# Designing a minibinder for kinesin light chain

The target is kinesin light chain from Rotaria socialis, possibly a single domain of it.

Target sequence: MEEYSLAHDYLTKLTRIISDENDTRDLALVYYYQGLNFYREGNYTQSMIEYEKALAIQRKLFSEGHSDLGETLRGIGVIYDNVGKYELALEKHLECLAISEKMLSKDHVHIAEAVNNIDVCYDRMGKFEWALEYDIRALEMKQHLFPYDHPDVETNLNNIG

Starting binder: MSELQRLLERFFDAFEEFVEEGGLNDDDSPEDIMRRFMEFFVRTNGPPPFPPTPDALFARLREIDPDLASIFFLFIVIYARALRRRRRRR

Predicted complex (target, then binder):
């Protein structure tokens, strides 16, 4: 409780320090962390307001995608999950996944997180067969990225040859 | 007021003093800023109740809440960057 109030006070100080600047990555990060702080307090209304401010800036800055943009979209999706709006949550997590796939070489961890969040949405909606499809996609991506490190493949090749 | 809240307030106040006394270099990495700040904090406030290193501070903050550790780190980095921009505009 008191830790959240202190964090809020210092994020507000940051906003005042950088408020003279145009839409910057720093300003978007401050809004993102204010959104996260409100989420931890359970204040989903204010959390959404701050996340939307961050998202607006990030869409202007990162037209080709960026991990910052993905993190904000994930945060919005989590709020929708917590308030039971699973179709809206799914939309945000699918957008987060698309960004992570576009940045594949840098964001393997974010791809796994996006797939897990999509699985949760389908589970909550009772659509378990659709969740399995994303589990298969994640496995295929892992096998594509590390084809020569699979123990069974190396063992089989040695036995044949 | 909790003992942790008082400690965090002292860290934030000390960081503002650290910056005002010219503690930031233009080329400092975030790690260098934190290392030099922890040295300043010990000199001006005495040792904290944990080893006075950036790693120990973040480990303590993560024990309480990982998001609080991230917020503190970003405050330090963003605040320092914003103050450098203000000095360049003068």
């Amino acid at each position: 409780m008191e830790e959240y109030s202190l964090a809020h006070d210092y994020l507000t100080k940051l906003t005042r320090i950088i408020s003279d600047e145009n839409d910057t990555r720093d300003l978007a990060l401050v809004y993102y962390y204010q959104g996260l702080n409100f989420y931890r307090e359970g204040n989903y209304t204010q959390s959404m307001i701050e996340y939307e401010k961050a998202l607006a800036i990030q869409r202007k800055l990162f037209s080709e995608g960026h991990s910052d943009l993905g993190e904000t979209l994930r945060g919005i999706g989590v709020i929708y999950d917590n308030v039971g709006k699973y179709e809206l949550a799914l939309e945000k997590h699918l957008e987060c996944l698309a960004i992570s796939e576009k940045m594949l070489s840098k964001d393997h961890v974010h791809i796994a997180e996006a797939v897990n969040n999509i699985d949760v949405c389908y589970d909550r909606m009772g659509k378990f067969e659709w969740a399995l499809e994303y589990d298969i996609r994640a496995l295929e991506m892992k096998q594509h990225l590390f084809p020569y490190d699979h123990p069974d493949v190396e063992t089989n090749l040695n036995n044949i040859g | 007021m909790s003992e942790l809240q008082r400690l965090l307030e002292r860290f934030f106040d000390a960081f503002e003093e650290f910056v005002e006394e010219g503690g930031l270099n233009d080329d400092d990495s975030p790690e260098d800023i934190m290392r030099r700040f922890m040295e300043f904090f010990v000199r001006t406030n005495g040792p904290p109740p944990f080893p006075p290193t950036p790693d120990a501070l973040f480990a303590r903050l993560r024990e309480i809440d990982p998001d609080l550790a991230s917020i503190f780190f970003l405050f330090i980095v963003i605040y320092a960057r914003a103050l450098r921009r203000r000095r360049r505009r003068r």

Every structure and binding effect described here is a computational prediction, not a measurement.

## Variant 1

How would you rate mutating the binder's glutamate 16 to aspartate and tyrosine 79 to arginine: helps, hurts, or neutral?

Prediction: It hurts. The mutations shorten an acidic side chain in helix 1 and replace an aromatic ring with a positive charge in helix 4. Neither this variant nor the starting design has a reliable placement on the target, so contacts cannot explain the drop. The starting design stays.

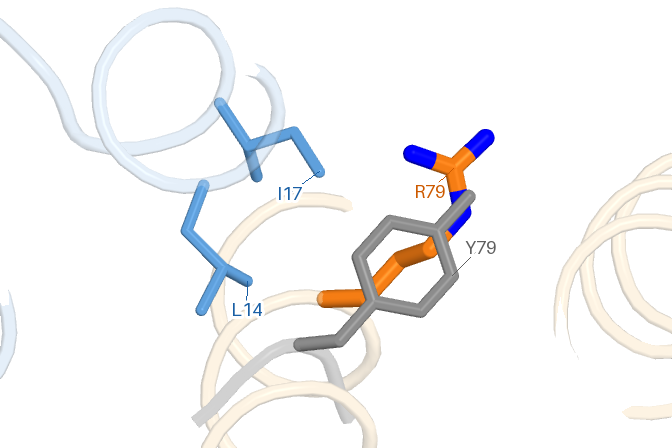
Binder tyrosine 79 to arginine near target Leu14 and Ile17, with the old side chain gray, the new one orange and target residues blue. The close-ups each come from a single predicted structure, whose polar contacts are dashed; only those that persist from model to model count as bonds in the text.

## Variant 2

What happens to binding when we change leucine 8 to tryptophan and arginine 86 to glutamine?

Prediction: It likely stays put. Helix 1 gains a bulky ring and helix 4 loses a charge, but the binder still finds no convincing way to dock. Neither mutation is kept.

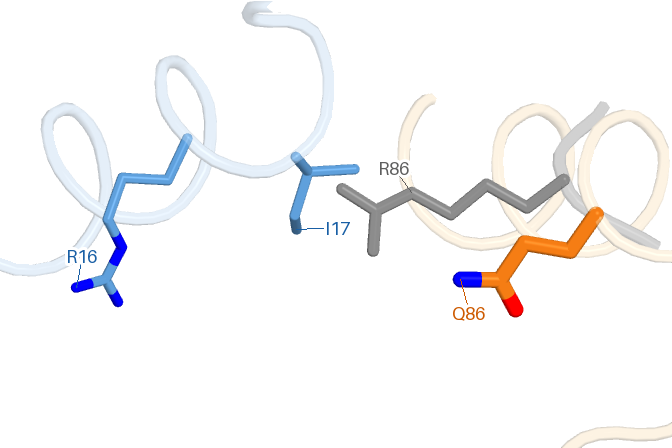
Binder arginine 86 to glutamine, with target Arg16 and Ile17.

## Variant 3

Which tag fits the variant with aspartate 13 to serine and tyrosine 79 to threonine: better, worse, or tie?

Prediction: Tie. Small hydroxyl side chains now occupy these sites in helices 1 and 4, and the binding mode remains uncertain. A tie between two poorly placed designs says little about what either position needs. We keep the starting design.

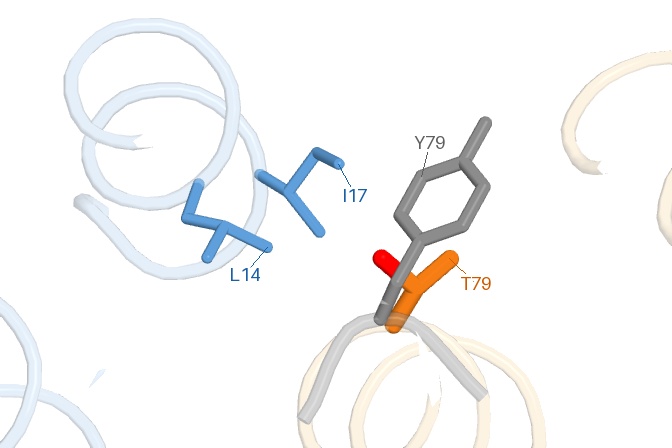
Binder tyrosine 79 to threonine, with target Leu14 and Ile17.

## Variant 4

Does changing glutamate 9 to lysine, serine 70 to glutamate and phenylalanine 75 to tyrosine sacrifice binding strength?

Prediction: No, strength improves, and a well-defined complex appears. In helix 1, Lys9 rests against target Leu6. In helix 4, Glu70 lies against target Tyr33, while Tyr75 meets target Tyr10 and Leu14.

Lysine and glutamate have carbon stems that can cover greasy surfaces while their charged tips stay in water. Tyrosine keeps the ring of phenylalanine and adds a hydroxyl suited to an interface edge. Any of these could contribute, and we cannot divide the credit. All three enter the best design so far.

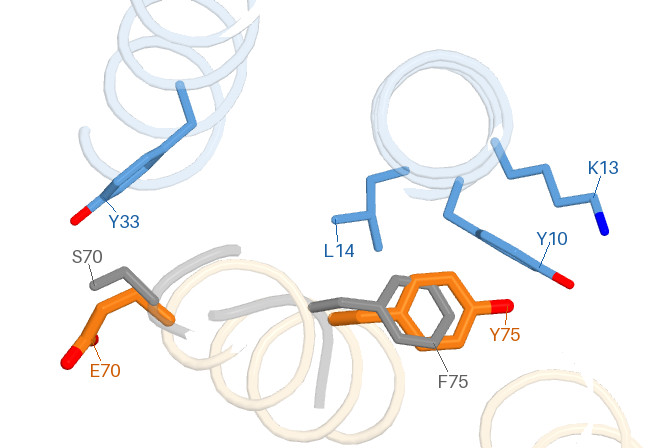
Binder phenylalanine 75 to tyrosine and serine 70 to glutamate, with target Tyr10, Lys13, Leu14 and Tyr33.

## Variant 5

With aspartate 13 to tyrosine and arginine 85 to histidine, would you say the binder holds the target more or less avidly than the best design so far?

Prediction: About equally avidly. Binder Asp13 has a hydrogen bond to target Tyr10, and binder Arg85 lies against target Glu21 in a salt bridge. Neither replacement keeps a lasting contact, yet little changes. Perhaps these polar interactions give back only about what it costs to take their partners out of water. The mutations are dropped.

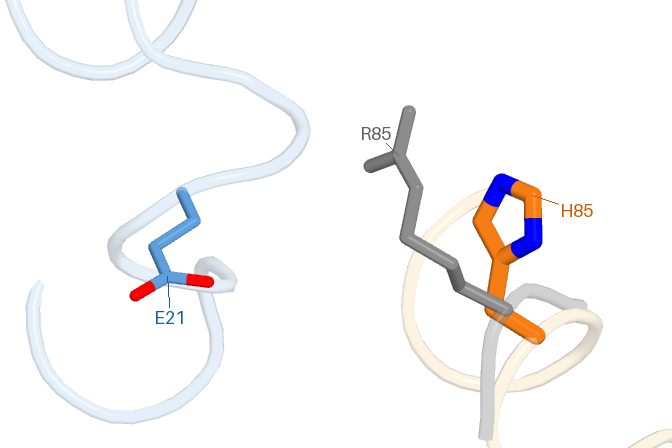
Binder arginine 85 to histidine, with target Glu21.

## Variant 6

How do you rate arginine 86 to lysine: helpful, harmful, or neutral?

Prediction: Neutral. Near the end of helix 4, Arg86 only grazes target Arg16 and Ile17, and lysine just brushes target Asp20. Binder Arg85 also stops packing against target Glu21. Keeping the charge at such a loosely engaged site plausibly changes little, and Arg86 stays.

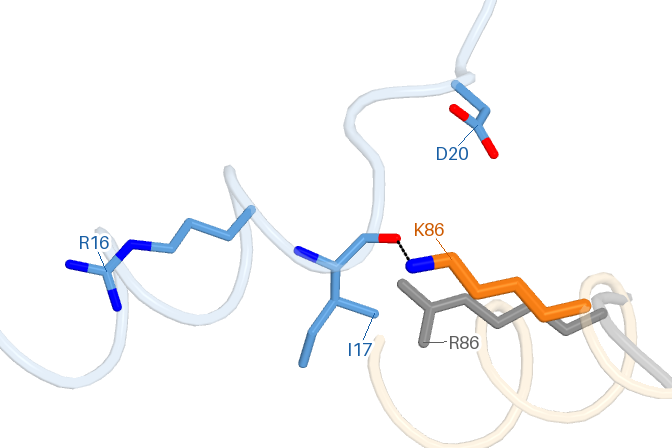
Binder arginine 86 to lysine, with target Arg16, Ile17 and Asp20.

## Variant 7

Where does binding go with glutamine 5 to threonine, glutamate 16 to glutamine and tyrosine 75 to leucine?

Prediction: It likely goes down, and the binder no longer docks reliably. In the best design so far, Gln5 hydrogen-bonds to the backbone of target Glu2 and touches both Glu2 and Glu3. Binder Glu16 forms a salt bridge with target Lys13, and Tyr75 covers target Tyr10 and Leu14.

The variant removes the charge behind that bridge and the ring from that patch. Either loss could matter, as could the threonine. We keep none of the three.

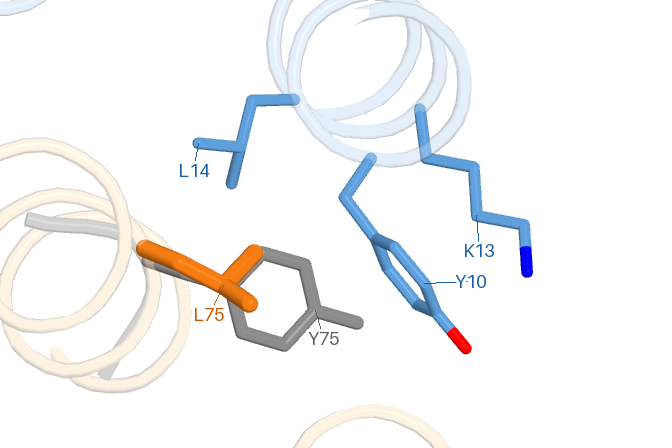
Binder tyrosine 75 to leucine, with target Tyr10, Lys13 and Leu14.

## Variant 8

Better, worse, or tie: how would you tag glutamine 5 to alanine together with arginine 85 to lysine?

Prediction: Better. Binder Ala5 gives up glutamine's hydrogen bond but still sits against target Glu2 and Glu3. Lys85 preserves the salt bridge to target Glu21, without arginine's packing. Elsewhere, binder Ile71 picks up a contact with target Ala7.

Alanine is small and favors a helix, so it may let helix 1 settle more comfortably, though its effect is not separated from the lysine's. Both mutations carry forward.

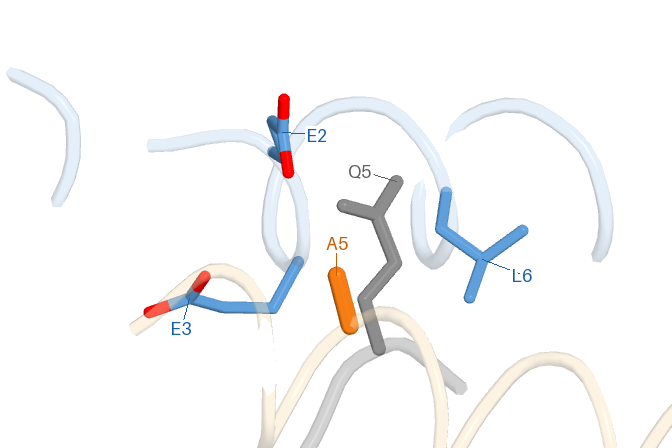
Binder glutamine 5 to alanine, with target Glu2, Glu3 and Leu6.

## Variant 9

Do we give up binding strength by changing aspartate 67 to alanine and isoleucine 71 to serine?

Prediction: No, we gain strength. Both sites lie in helix 4. Ala67 keeps the contact with target Leu36 but loses aspartate's packing and salt bridge with target Arg40. Ser71 trades isoleucine's contacts with target Ala7, Leu11 and Tyr33 for a hydrogen bond to target Asn37.

Neighbors respond too: binder Asp65 now touches and hydrogen-bonds to target Tyr4, and binder Phe72 reaches target Leu6. The smaller side chains may allow a better seating of the helix that outweighs the lost contacts. The pair joins the best design so far.

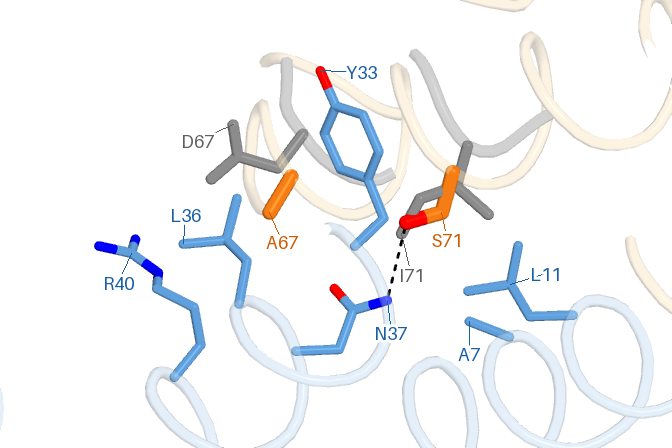
Binder isoleucine 71 to serine and aspartate 67 to alanine, with target Ala7, Leu11, Tyr33, Leu36, Asn37 and Arg40.

## Variant 10

Can you tell me whether methionine 1 to glutamine, serine 2 to valine and tyrosine 75 to histidine make binding more or less avid?

Prediction: Far less avid, with no dependable binding mode left. Before the change, the backbones of binder Met1 and Ser2 hydrogen-bond to target Glu2, and Ser2's side chain bonds to target Glu2 and Glu3. Valine has no hydroxyl to do that job.

Histidine is also smaller and more polar than tyrosine, probably a poorer cover for target Tyr10 and Leu14. Both variants that replace Tyr75 lose their defined placement, although each carries other mutations. This one is set aside.

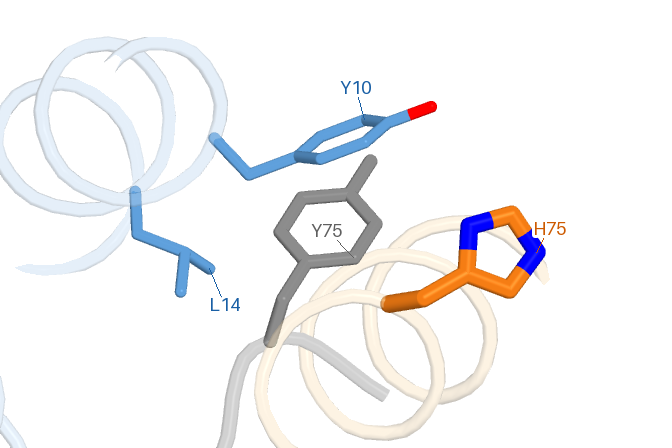
Binder tyrosine 75 to histidine, with target Tyr10 and Leu14.

## Variant 11

What is your rating for leucine 4 to alanine plus leucine 8 to alanine: helps, hurts, or neutral?

Prediction: It hurts. Both helix 1 leucines lean on target Glu3, whereas Ala4 hardly reaches it and Ala8 only skims target Leu6. Farther away, binder Asp65 loses its hydrogen bond to target Tyr4 and its salt bridge to Arg40, and binder Ala67 leaves target Leu36.

New contacts appear, including a salt bridge from binder Glu70 to target Arg40, but apparently do not compensate. Trimming both side chains seems to shift the whole fit, and both leucines stay.

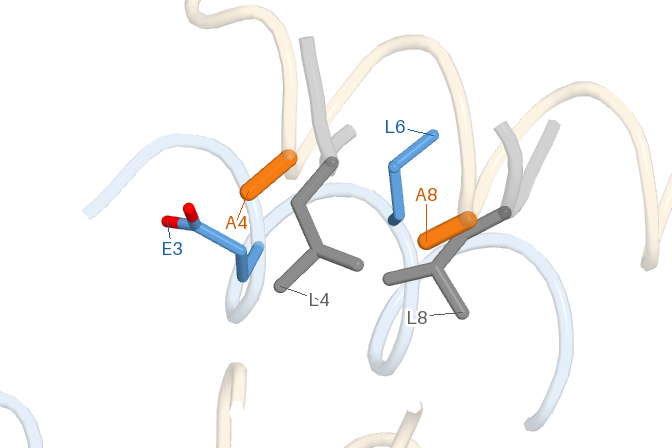
Binder leucine 8 to alanine and leucine 4 to alanine, with target Glu3 and Leu6.

## Variant 12

What becomes of binding with arginine 62 to serine and arginine 84 to leucine?

Prediction: It likely goes up. Neither site, in helices 3 and 4 respectively, holds a persistent target contact before or after. Elsewhere, binder Ala5 gains contact with target Glu3 and Leu8 with target Leu6, while binder Leu4 leaves Glu3 and Phe72 leaves target Leu6 and Ala7.

These shifts do not clearly explain the gain. Removing positive charge from the arginine-rich binder might steady its fold. Both mutations are kept.

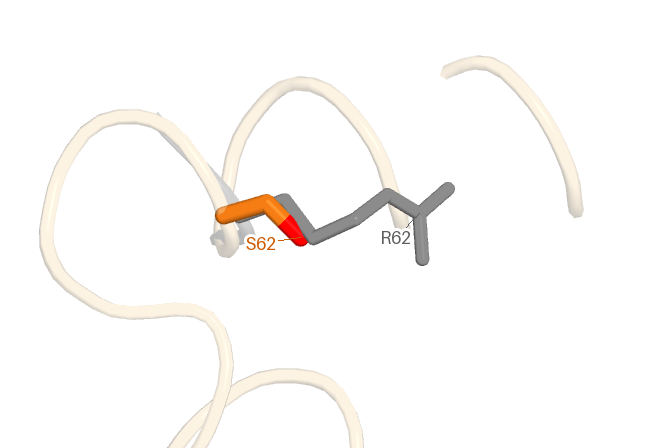
Binder arginine 62 to serine, with no target residue close enough to draw.

## Variant 13

Which label goes on glutamate 16 to lysine, arginine 81 to proline and arginine 86 to histidine: better, worse, or tie?

Prediction: Worse, by a wide margin, and the docking becomes uncertain. In the best design so far, Glu16 touches target Tyr10 and pairs with target Lys13, while Arg81 forms a salt bridge with target Asp26. Binder Arg86 now bonds to the backbone of target Ile17 and pairs with target Glu21.

Lysine at 16 would face a like charge, proline tends to disrupt a helix, and histidine is shorter than arginine and mostly uncharged. Each is a plausible cause, and none is kept.

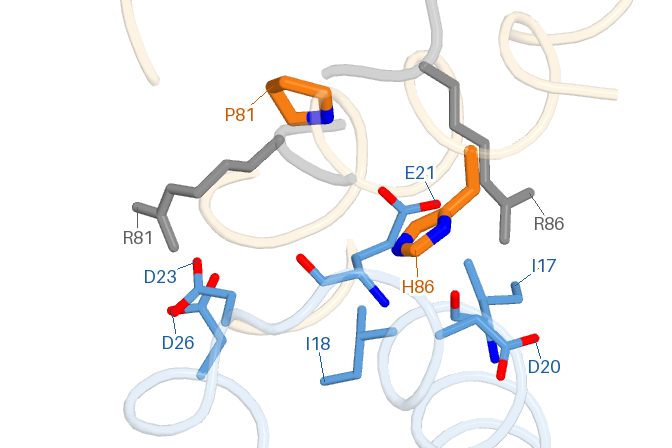
Binder arginine 86 to histidine and arginine 81 to proline, laid onto the earlier design's pose, with target Ile17, Glu21, Asp26 and their neighbors.

## Variant 14

Is binding strength sacrificed by lysine 9 to leucine and alanine 67 to asparagine?

Prediction: Yes, a great deal of it. Yet binder Leu9 still meets target Leu6, and binder Asn67 still meets target Leu36. Binder Leu4 regains target Glu3, and Asp13 loses its hydrogen bond to target Tyr10, a bond that variant 5 gives up with little consequence.

The contacts therefore do not account for so large a drop. Asparagine, like the original aspartate, may suit this helical site beside a leucine less well than alanine does. We retain Lys9 and Ala67.

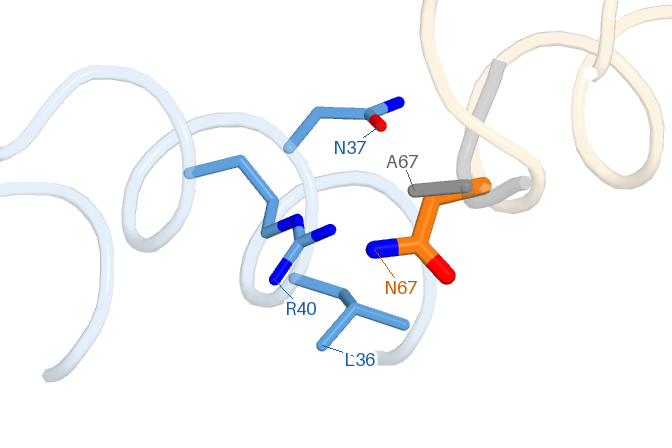
Binder alanine 67 to asparagine, with target Leu36, Asn37 and Arg40.

## Variant 15

Would you expect the leucine 4 to aspartate variant to bind more or less avidly than the best design so far?

Prediction: More avidly. Binder Leu4 only brushes target Glu3. Asp4 packs against it, bringing like charges close, and binder Met1 loses its backbone hydrogen bond to target Glu2.

The gain belongs to this single mutation, but the contacts do not explain it. Aspartate is often favorable in the first turn of a helix, so it may stabilize the start of helix 1. The mutation is kept.

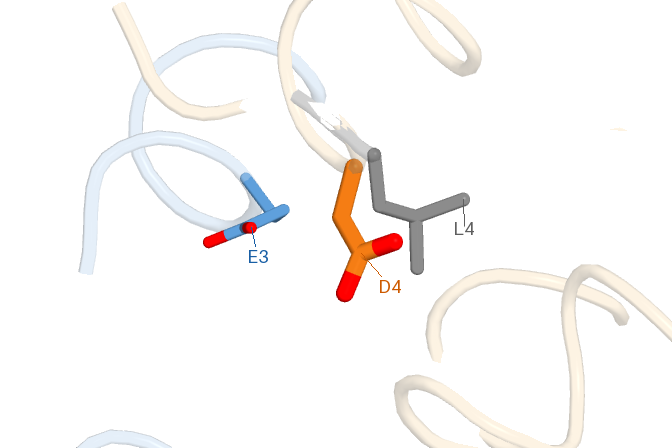
Binder leucine 4 to aspartate, with target Glu3.

## What the predictions favor

Variant 15 is the best design overall, predicted to bind far better than the start and with a confidently modelled interface.

Final binder: MSEDARLLKRFFDAFEEFVEEGGLNDDDSPEDIMRRFMEFFVRTNGPPPFPPTPDALFARLSEIDPALAESFFLYIVIYARALLKRRRRR

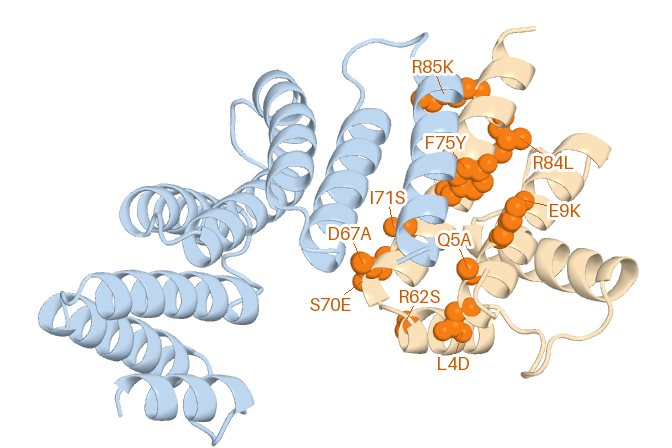
The whole final complex, with the target pale blue, the binder pale orange and side chains that differ from the start as orange spheres.

The predictions favor a binder whose helix 4 covers the target's hydrophobic surface. Binder Tyr75 lies on target Tyr10 and Leu14, Leu74 on Leu29, Val30 and Tyr33, Ile78 on Leu14 and Ile18, and Tyr79 on Leu14 and Ile17. Earlier in that helix, small side chains do well together: Ala67 beside target Leu36, and Ser71 bonding to target Asn37. Binder Glu70 bonds to target Tyr33, and Asp65 engages target Tyr4 and Arg40.

At the other end of the chain, the favored design has a hydroxyl at binder position 2 for target Glu3, aspartate at 4, alanine at 5, leucine at 8 and lysine at 9 against target Leu6. Binder Phe12 and Asp13 meet target Tyr10. Complementary charges complete the interface, with binder Glu16 facing target Lys13, Arg81 facing Asp26 and Lys85 facing Glu21.

The predictions disfavor variants that replace Tyr75, alter Glu16, put proline in helix 4, trim both Leu4 and Leu8 to alanine, or combine Leu9 with Asn67. Each warning comes from mutations made together, so it applies more firmly to the combination than to any one residue.